# Tuning a minibinder against a UspA domain-containing protein

The target is a UspA domain-containing protein from Leuconostoc fallax.

Target sequence: MINTIVIPTDGSDTALRAIKYGIGLAKKFDAKIIIVSVIQYPIVTAHTGGPILYEPISDGFDKAANENVSEAIDLIKAEGVAYDALIEKGDPRFVLTTQVVDQFHPDLIVMGKTGTNALTRLLIGSTARYVAENAETNVLLVK

Starting binder: ENYELIDEEYDEEFDDDQLQKFYSWLKEQGYIPLSYLEDEDGNHYILVKKKDGKLVVFRIKVIR

The predicted pose of the binder on its target:
């Protein structure tokens, strides 16, 4: 039985396809969708010295994350599906396999096979690969 | 931002299995990984927030 579905979104076309597939599943199982957007801290390496850390700029990163979540919610809401949302700062590999699992205990994670920087559908994104290999929750990768 | 840099050396690849083990250890300490980066030289950087809120960057160098 599937009651809770987590769907991460980064605003990409593949994330949008994952949301649409998840809506279809949620309607079939009468399940709730949890939309998750993860804001990662930027790290930049210099030619010399150690890495440089930038605090995420609230206007840019928070705005994009909120817009991505709002777009997903509009789609979910239009289909009459129960939903909730989480915007979290951190590494998406950890957030999706640990924090989200501990908080929501999802029955399924539905995510895009690739992220915003993917070149083709032939490649699996590093986050999708990590989550599929390490999450204790079943994972559906959407192409 | 101020952070402590900790250098670690690995004599094998730092792959997803190694990352998962490291993240499990971080979880046991109550630490939170905030970011991950692999640079052009194959070094792996993991930004971590400790329980007390202080930041640490682990720089993992693969020696082969």
């Amino acid at each position: 039985m599937i009651n809770t579905i987590v769907i991460p979104t980064d605003g990409s076309d593949t994330a949008l396809r994952a949301i649409k597939y998840g809506i279809g599943l949620a309607k079939k199982f009468d399940a709730k969708i949890i939309i998750v957007s993860v804001i990662q801290y930027p790290i930049v390496t210099a030619h010399t010295g150690g890495p440089i850390l930038y605090e995420p700029i609230s206007d840019g990163f928070d705005k994009a994350a909120n817009e991505n979540v709002s777009e997903a919610i509009d789609l979910i809401k239009a289909e009459g599906v129960a939903y909730d949302a989480l915007i979290e700062k951190g590494d998406p590999r950890f957030v999706l396999t640990t924090q989200v699992v501990d908080q929501f205990h999802p029955d399924l994670i539905v995510m895009g096979k690739t992220g915003t920087n993917a070149l083709t559908r032939l490649l699996i994104g590093s986050t999708a690969r990590y989550v599929a290999e390490n999450a204790e929750t079943n994972v559906l990768l959407v192409k | 931002e101020n952070y402590e840099l900790i250098d670690e050396e690995y004599d094998e690849e730092f792959d997803d299995d190694q990352l998962q083990k490291f993240y499990s250890w971080l979880k046991e300490q109550g630490y939170i990984p905030l970011s991950y980066l692999e640079d052009e030289d194959g070094n792996h950087y993991i930004l971590v927030k400790k329980k007390d809120g202080k930041l640490v960057v682990f720089r993992i160098k693969v020696i082969r």

All structures and changes in binding described here are computational predictions, and none has been checked by experiment.

## The N-terminus and second strand

What happens with Glu1Leu and Tyr36Leu together? The binder's Glu1 rests against target Leu53, near the like-charged Glu55, while its Tyr36 makes a backbone hydrogen bond to target Gln40.

Result: Predicted affinity falls sharply from the starting design, our initial baseline. The mutant cannot be placed reliably on the target, so there are no new contacts to interpret, and either replacement could be responsible.

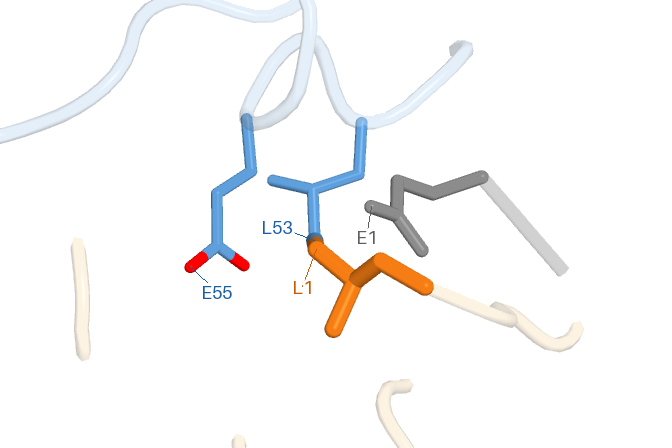
Glu1Leu beside target Leu53 and Glu55, with the old side chain gray, the new one orange and target residues blue. Dashes in these pictures mark polar contacts in a single prediction; only those that persist from model to model count as bonds in the text.

How does the binder respond to Ser35Lys with Arg59Asn? Ser35 hydrogen-bonds to the backbone of target Tyr41 and touches Tyr41 and Ile43. Arg59 only grazes target Gly49 and Gly50.

Result: The mutant scores far below the baseline, with no dependable binding mode. A long, charged lysine may not fit where serine tucks against the target, though Arg59Asn could also contribute.

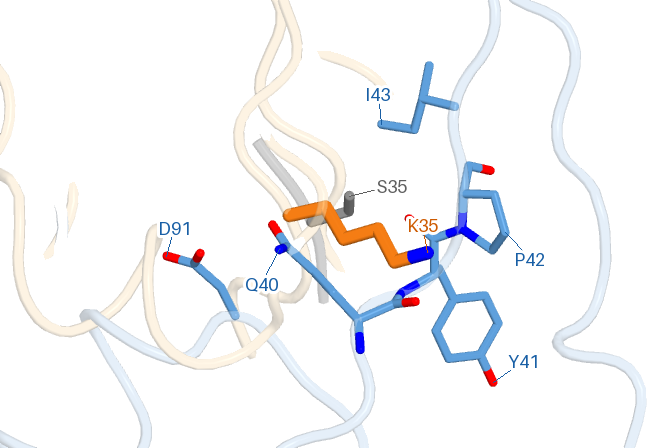
Ser35Lys, overlaid on the earlier design's pose, with target Gln40, Tyr41, Pro42, Ile43 and Asp91.

## The helix and the sheet

What does Asp16Glu do? On the binder's helix, Asp16 forms a salt bridge with target Arg129, leans on Tyr130 and sits near the negative Glu133.

Result: Predicted affinity is essentially unchanged, and Asp16 stays. Glutamate gives up the Tyr130 contact but keeps both the salt bridge and the like-charged neighbor, so the electrostatic balance is probably similar.

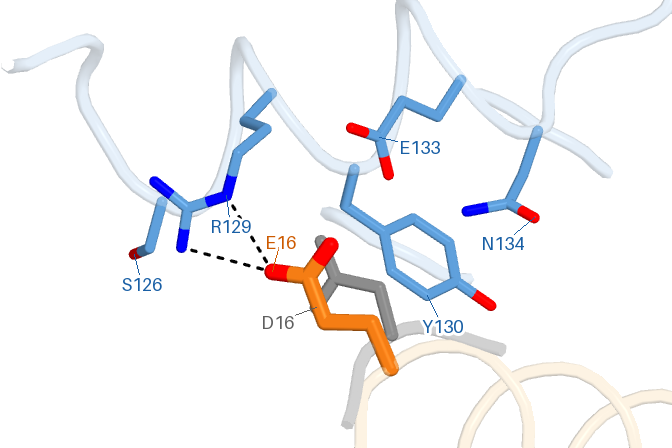
Asp16Glu with target Ser126, Arg129, Tyr130, Glu133 and Asn134.

What about Leu34Val? Leu34, in the binder's second strand, lies against target Tyr41 and shares a backbone hydrogen bond with target Asp91.

Result: This replacement is predicted to impair binding severely, and no convincing complex emerges. Valine offers the same backbone groups, which suggests that leucine's length and shape matter, either for reaching the target or for holding the strand in place.

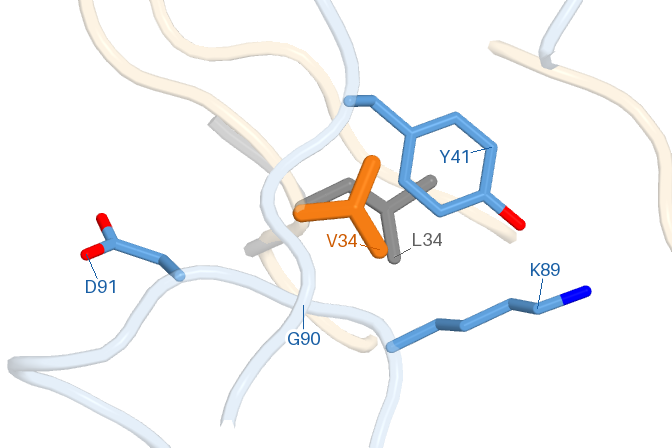
Leu34Val with target Tyr41, Lys89, Gly90 and Asp91.

How does Leu47Phe fare? From the binder's third strand, Leu47 contacts target Tyr41 and Leu53.

Result: The mutant scores below the baseline. Phenylalanine meets target Ile43, Pro51 and Leu53 but leaves Tyr41, and binder Tyr3 loses its packing with Pro51 and Leu53. The bulkier ring may be displacing a useful neighbor from this hydrophobic patch.

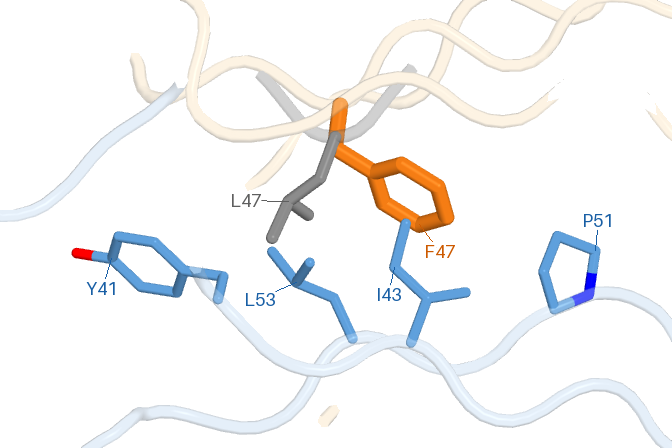
Leu47Phe with target Tyr41, Ile43, Pro51 and Leu53.

What follows from pairing Ile32Phe with Leu37Asn? Both lie in the binder's second strand, where Ile32 just brushes target Gln99 and Leu37 rests on target Ile43.

Result: Predicted affinity rises, and this mutant becomes the baseline. Phe32 settles against target Phe94, Val95 and Gln99, while Asn37 hydrogen-bonds to the backbone of Ile43. The ring plausibly covers nonpolar surface that isoleucine could not reach, and the amide suits an exposed backbone, but their contributions cannot be separated.

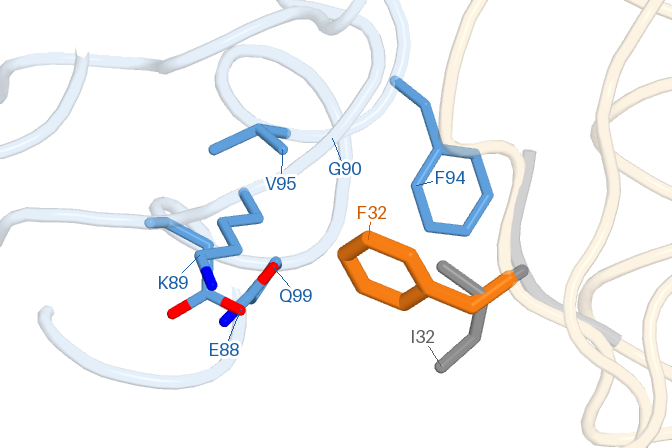
Ile32Phe with target Glu88, Lys89, Gly90, Phe94, Val95 and Gln99.

Does Ser24Asn make a difference? Ser24 is on the binder's helix and has no lasting contact with the target.

Result: The mutant scores about level with the baseline and is not kept. Asn24 skims target Thr98. Binder Gln20 gains hydrogen bonds to target Thr97, Thr98 and Tyr130, while binder Asp16 loses its salt bridge to Arg129, so gains and losses may cancel.

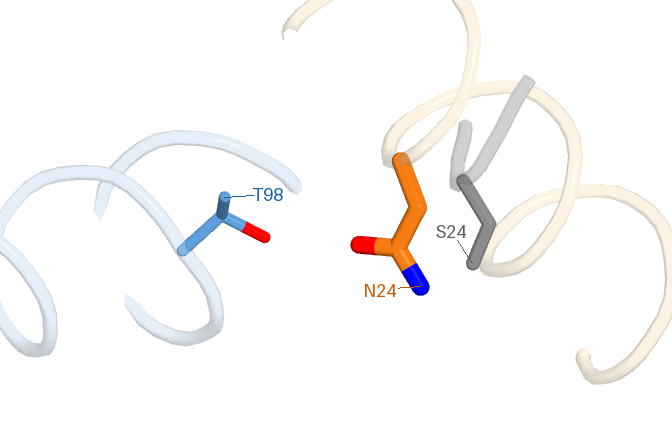
Ser24Asn beside target Thr98.

What is the effect of Leu34Ala with Leu55Arg? In this baseline, binder Leu34 makes its backbone hydrogen bond with target Asp91, and binder Leu55 lightly touches target Leu53.

Result: Predicted affinity falls steeply, and the binder's placement becomes uncertain. Alanine removes most of the leucine side chain, which fits the idea that its shape supports the strand. The new charge at position 55 may share the blame.

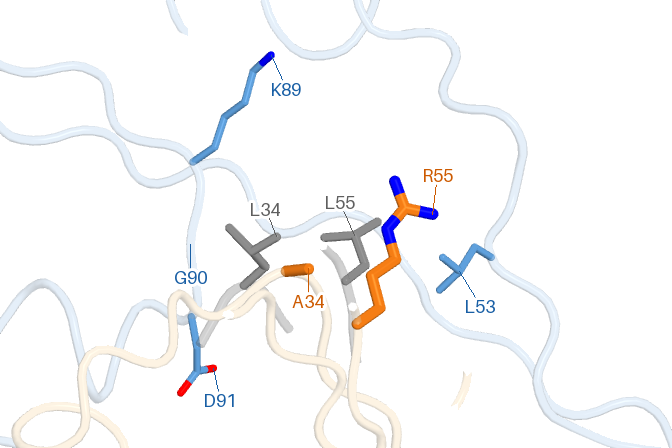
Leu34Ala and Leu55Arg, overlaid on the earlier design's pose, with target Leu53, Lys89, Gly90 and Asp91.

## Around target Pro51, Phe94 and Tyr130

Where do Leu5Gln and Leu19Ala lead? Leu5, in the binder's first strand, sits on target Pro51. Leu19, in its helix, sits on target Tyr130.

Result: The pair is predicted to impair binding greatly, leaving no trustworthy pose. One leucine turns polar and the other shrinks, so hydrophobic packing may suffer at separate sites, or within the binder itself.

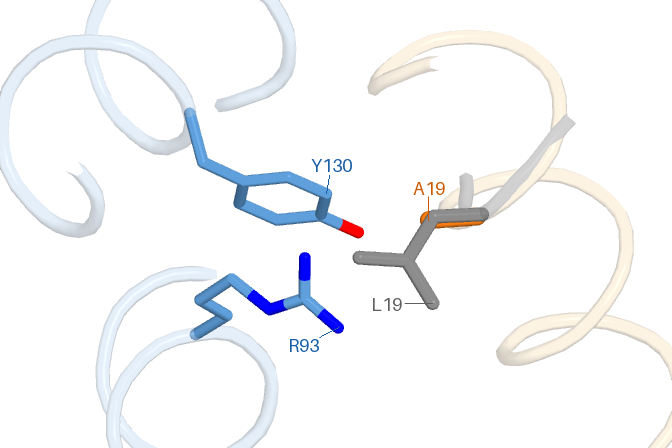
Leu19Ala with target Arg93 and Tyr130.

And Leu5Asn combined with Phe32Tyr? Binder Leu5 contacts target Pro51, while binder Phe32 lies against target Phe94, Val95 and Gln99.

Result: This mutant scores well below the baseline, by a large margin, and has no reliable docking position. Asparagine is an unlikely partner for a proline ring, and tyrosine's hydroxyl could be costly to bury. Either might explain the loss.

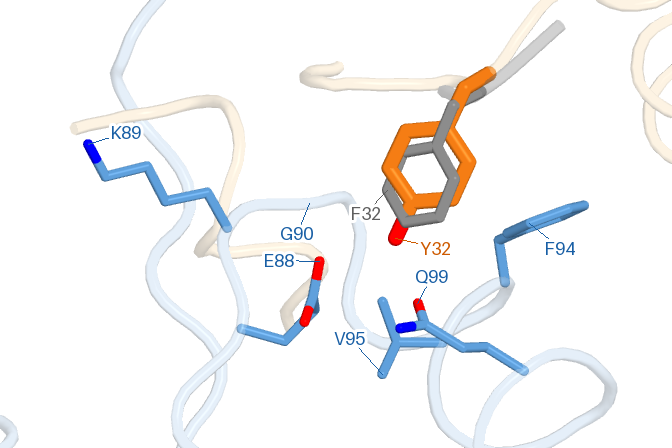
Phe32Tyr, overlaid on the earlier design's pose, with target Glu88, Lys89, Gly90, Phe94, Val95 and Gln99.

What changes with Gln20His? The binder's Gln20 reaches from its helix to target Tyr130 and Asn134.

Result: The replacement is predicted to improve binding and joins the baseline. His20 keeps both partners and adds a hydrogen bond to Tyr130. A flat ring that can both pack and hydrogen-bond probably suits this aromatic, partly polar site. Elsewhere, binder Phe32 picks up target Glu88.

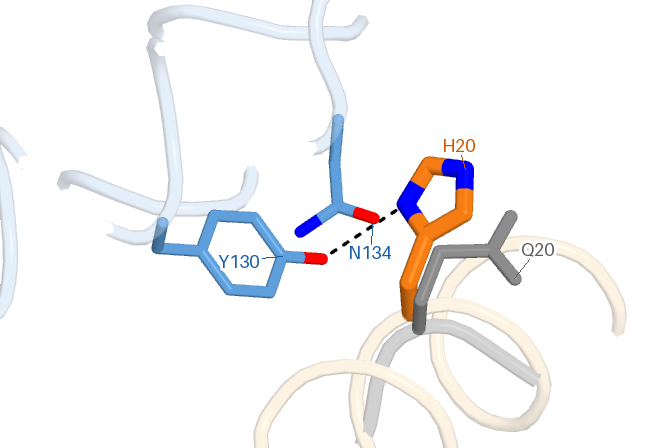
Gln20His with target Tyr130 and Asn134.

What comes of Asp17Gln with Leu26Ala? Both positions are in the binder's helix, and neither touches the target consistently.

Result: The mutant scores above the baseline and takes its place. The new residues make no steady target contact either, but the binder's second strand shifts. Ser35 trades its hydrogen bond with the backbone of target Tyr41 for one with Pro42, Asn37 now bonds to the backbone of target Val44, and Asp39 meets target Ala46. Binder Leu34 loses touch with Tyr41. The benefit is presumably indirect, and the contacts do not reveal which replacement causes it.

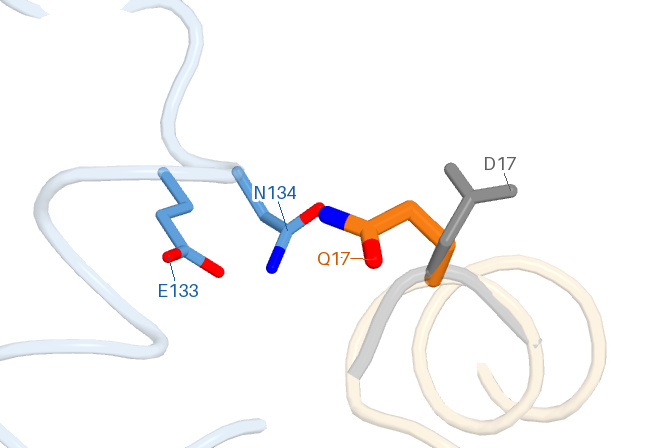
Asp17Gln with target Glu133 and Asn134.

## Along target Asp91 and Val44

How do Leu34Thr and Asn37Glu play out? Binder Leu34 is paired backbone to backbone with target Asp91, and binder Asn37 hydrogen-bonds to the backbone of target Val44.

Result: Predicted affinity falls a long way. Thr34 keeps the Asp91 bond and touches target Gly90, while Glu37 lies on target Ile43 without the Val44 bond. Binder Ser35 returns to target Tyr41, and binder Asp39 leaves Ala46. Losing leucine's shape, asparagine's hydrogen-bond donor or both may undo the strand's new arrangement.

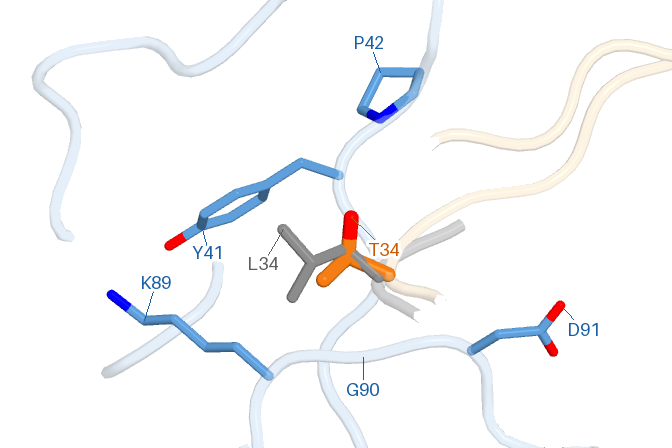
Leu34Thr with target Tyr41, Pro42, Lys89, Gly90 and Asp91.

What if Lys27Arg accompanies Leu34Lys? The binder's Lys27 lies along target Phe94 and Thr98 and forms a salt bridge with Asp102. Its Leu34 has the backbone bond to target Asp91.

Result: The combination is predicted to impair binding heavily. Arg27 reproduces lysine's contacts. Lys34 keeps the Asp91 bond, touches target Tyr41, Lys89 and Gly90, and hydrogen-bonds to the Lys89 backbone. Despite these additions, the strand loses its links to target Pro42, Val44 and Ala46. Position 34 is the likelier cause given the other mutants there, though it is not isolated here.

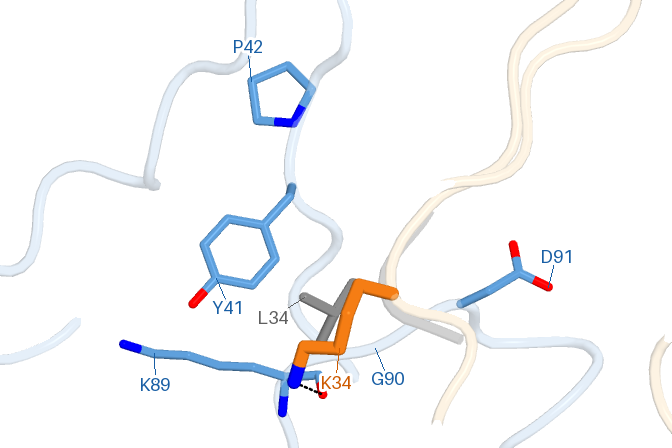
Leu34Lys with target Tyr41, Pro42, Lys89, Gly90 and Asp91.

How does Asp16His perform alongside Phe32Gln? Binder Asp16 now touches target Tyr130 and remains near Glu133. Binder Phe32 contacts target Glu88, Phe94, Val95 and Gln99.

Result: The mutant scores far below the baseline. His16 meets target Arg129 and Tyr130 and hydrogen-bonds to Glu133. Gln32 hydrogen-bonds to target Gln99 and the Lys89 backbone, but the ring's packing is gone, as are the strand's bonds to Pro42 and Val44. The new polar contacts may be poor compensation for uncovering a hydrophobic surface, although His16 cannot be ruled out.

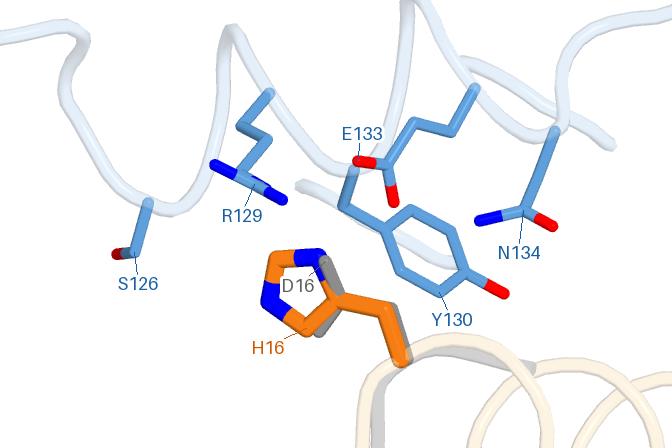
Asp16His with target Ser126, Arg129, Tyr130, Glu133 and Asn134.

## The Leu53 patch and the helix face

What do Tyr23Gly and Leu47Arg do together? Binder Tyr23 hydrogen-bonds to target Asp91 and packs against Asp91, Arg93 and Phe94. Binder Leu47 nestles among target Pro42, Val44 and Leu53.

Result: Predicted affinity falls drastically, and no credible complex forms. Glycine removes the whole side chain and tends to destabilize helices, while arginine brings bulk and charge into a nonpolar patch. Either could be enough.

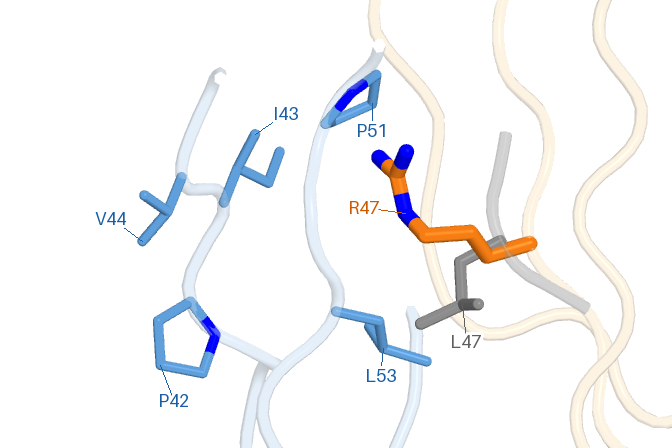
Leu47Arg with target Pro42, Ile43, Val44, Pro51 and Leu53.

What is the outcome of Glu1Asp with Leu19Met? Binder Glu1 touches target Leu53 near the negative Glu55, and binder Leu19 rests on target Tyr130.

Result: The pair is predicted to impair binding. Asp1 keeps Leu53 and is no longer close to Glu55, while Met19 contacts target Arg93 as well as Tyr130. These local changes look harmless and do not explain the decline. It may reflect the second strand again losing its contacts with target Pro42, Val44 and Ala46.

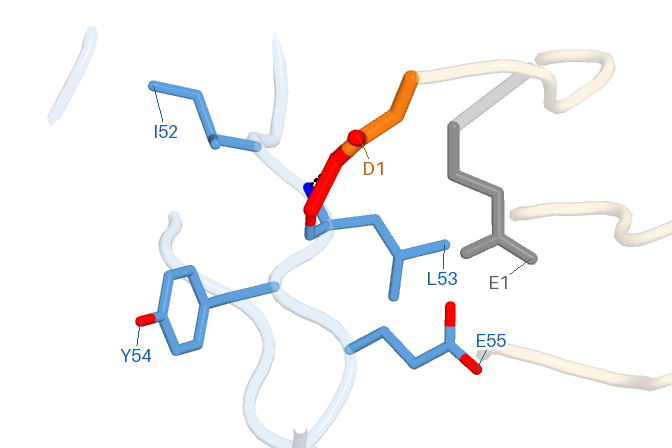
Glu1Asp with target Ile52, Leu53, Tyr54 and Glu55.

How does Tyr3Met fare with His20Leu? Binder Tyr3 hydrogen-bonds to the backbone of target Pro51 and lies against Pro51 and Leu53. Binder His20 hydrogen-bonds to target Tyr130 and touches Tyr130 and Asn134.

Result: This mutant scores far below the baseline. Met3 holds no steady contact, and Leu20 retains only Asn134. Binder Leu5 also slips off target Pro51, and binder Lys27 off Phe94. Both replacements remove a ring able to hydrogen-bond, which probably loosens separate parts of the interface.

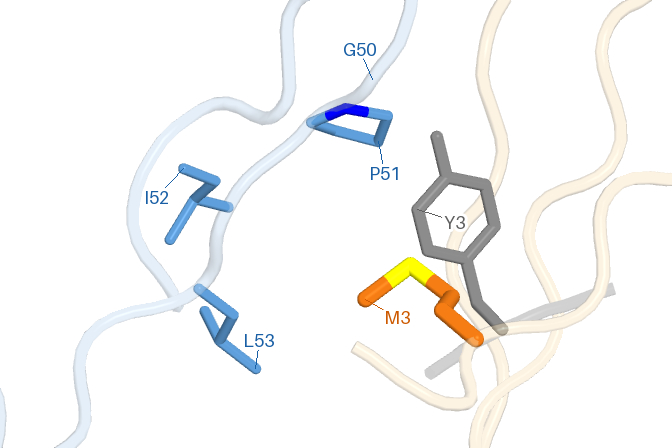
Tyr3Met with target Gly50, Pro51, Ile52 and Leu53.

## What this target wants from a binder

The best design carries Asp17Gln, Gln20His, Leu26Ala, Ile32Phe and Leu37Asn. Its predicted affinity is far above that of the starting design, and its interface is modelled with confidence.

Final binder: ENYELIDEEYDEEFDDQQLHKFYSWAKEQGYFPLSYNEDEDGNHYILVKKKDGKLVVFRIKVIR

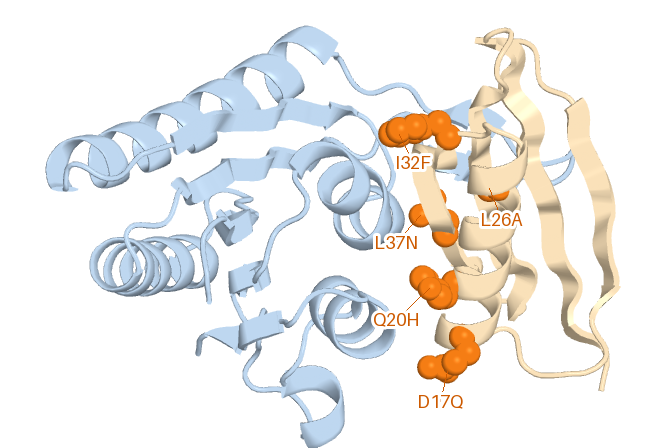
The final complex, with the target pale blue, the binder pale orange and side chains that differ from the start as orange spheres.

Along the binder's second strand, the predictions favor Phe32 over target Phe94 and Val95, followed by backbone pairing of Pro33 and Leu34 with target Asp91. Small polar side chains at binder positions 35 and 37, serine and asparagine, bond to the target backbone at Pro42 and Val44. Leucine is preferred at 34, where every mutant scores far lower, although only valine is tested alone.

On the binder's helix, the predictions favor histidine at 20 and leucine at 19 against target Tyr130, tyrosine at 23 against target Asp91 and Phe94, and a positive side chain at 27 near target Asp102. Gln17 and Ala26 help as a pair without steady target contact, while glutamate at 16 and asparagine at 24 make little difference.

The target's hydrophobic patch around Val44, Pro51 and Leu53 is served by binder Tyr3, Leu5, Tyr45, Leu47 and Val57, with leucine favored over phenylalanine at 47.

The predictions argue against extra bulk or charge at 47, polar side chains at 5 and 32, and removing the rings at 3, 20 and 23, though most of that evidence comes from paired replacements. They also caution against changes that gain a local contact while pulling the second strand away from target Pro42, Val44 and Ala46.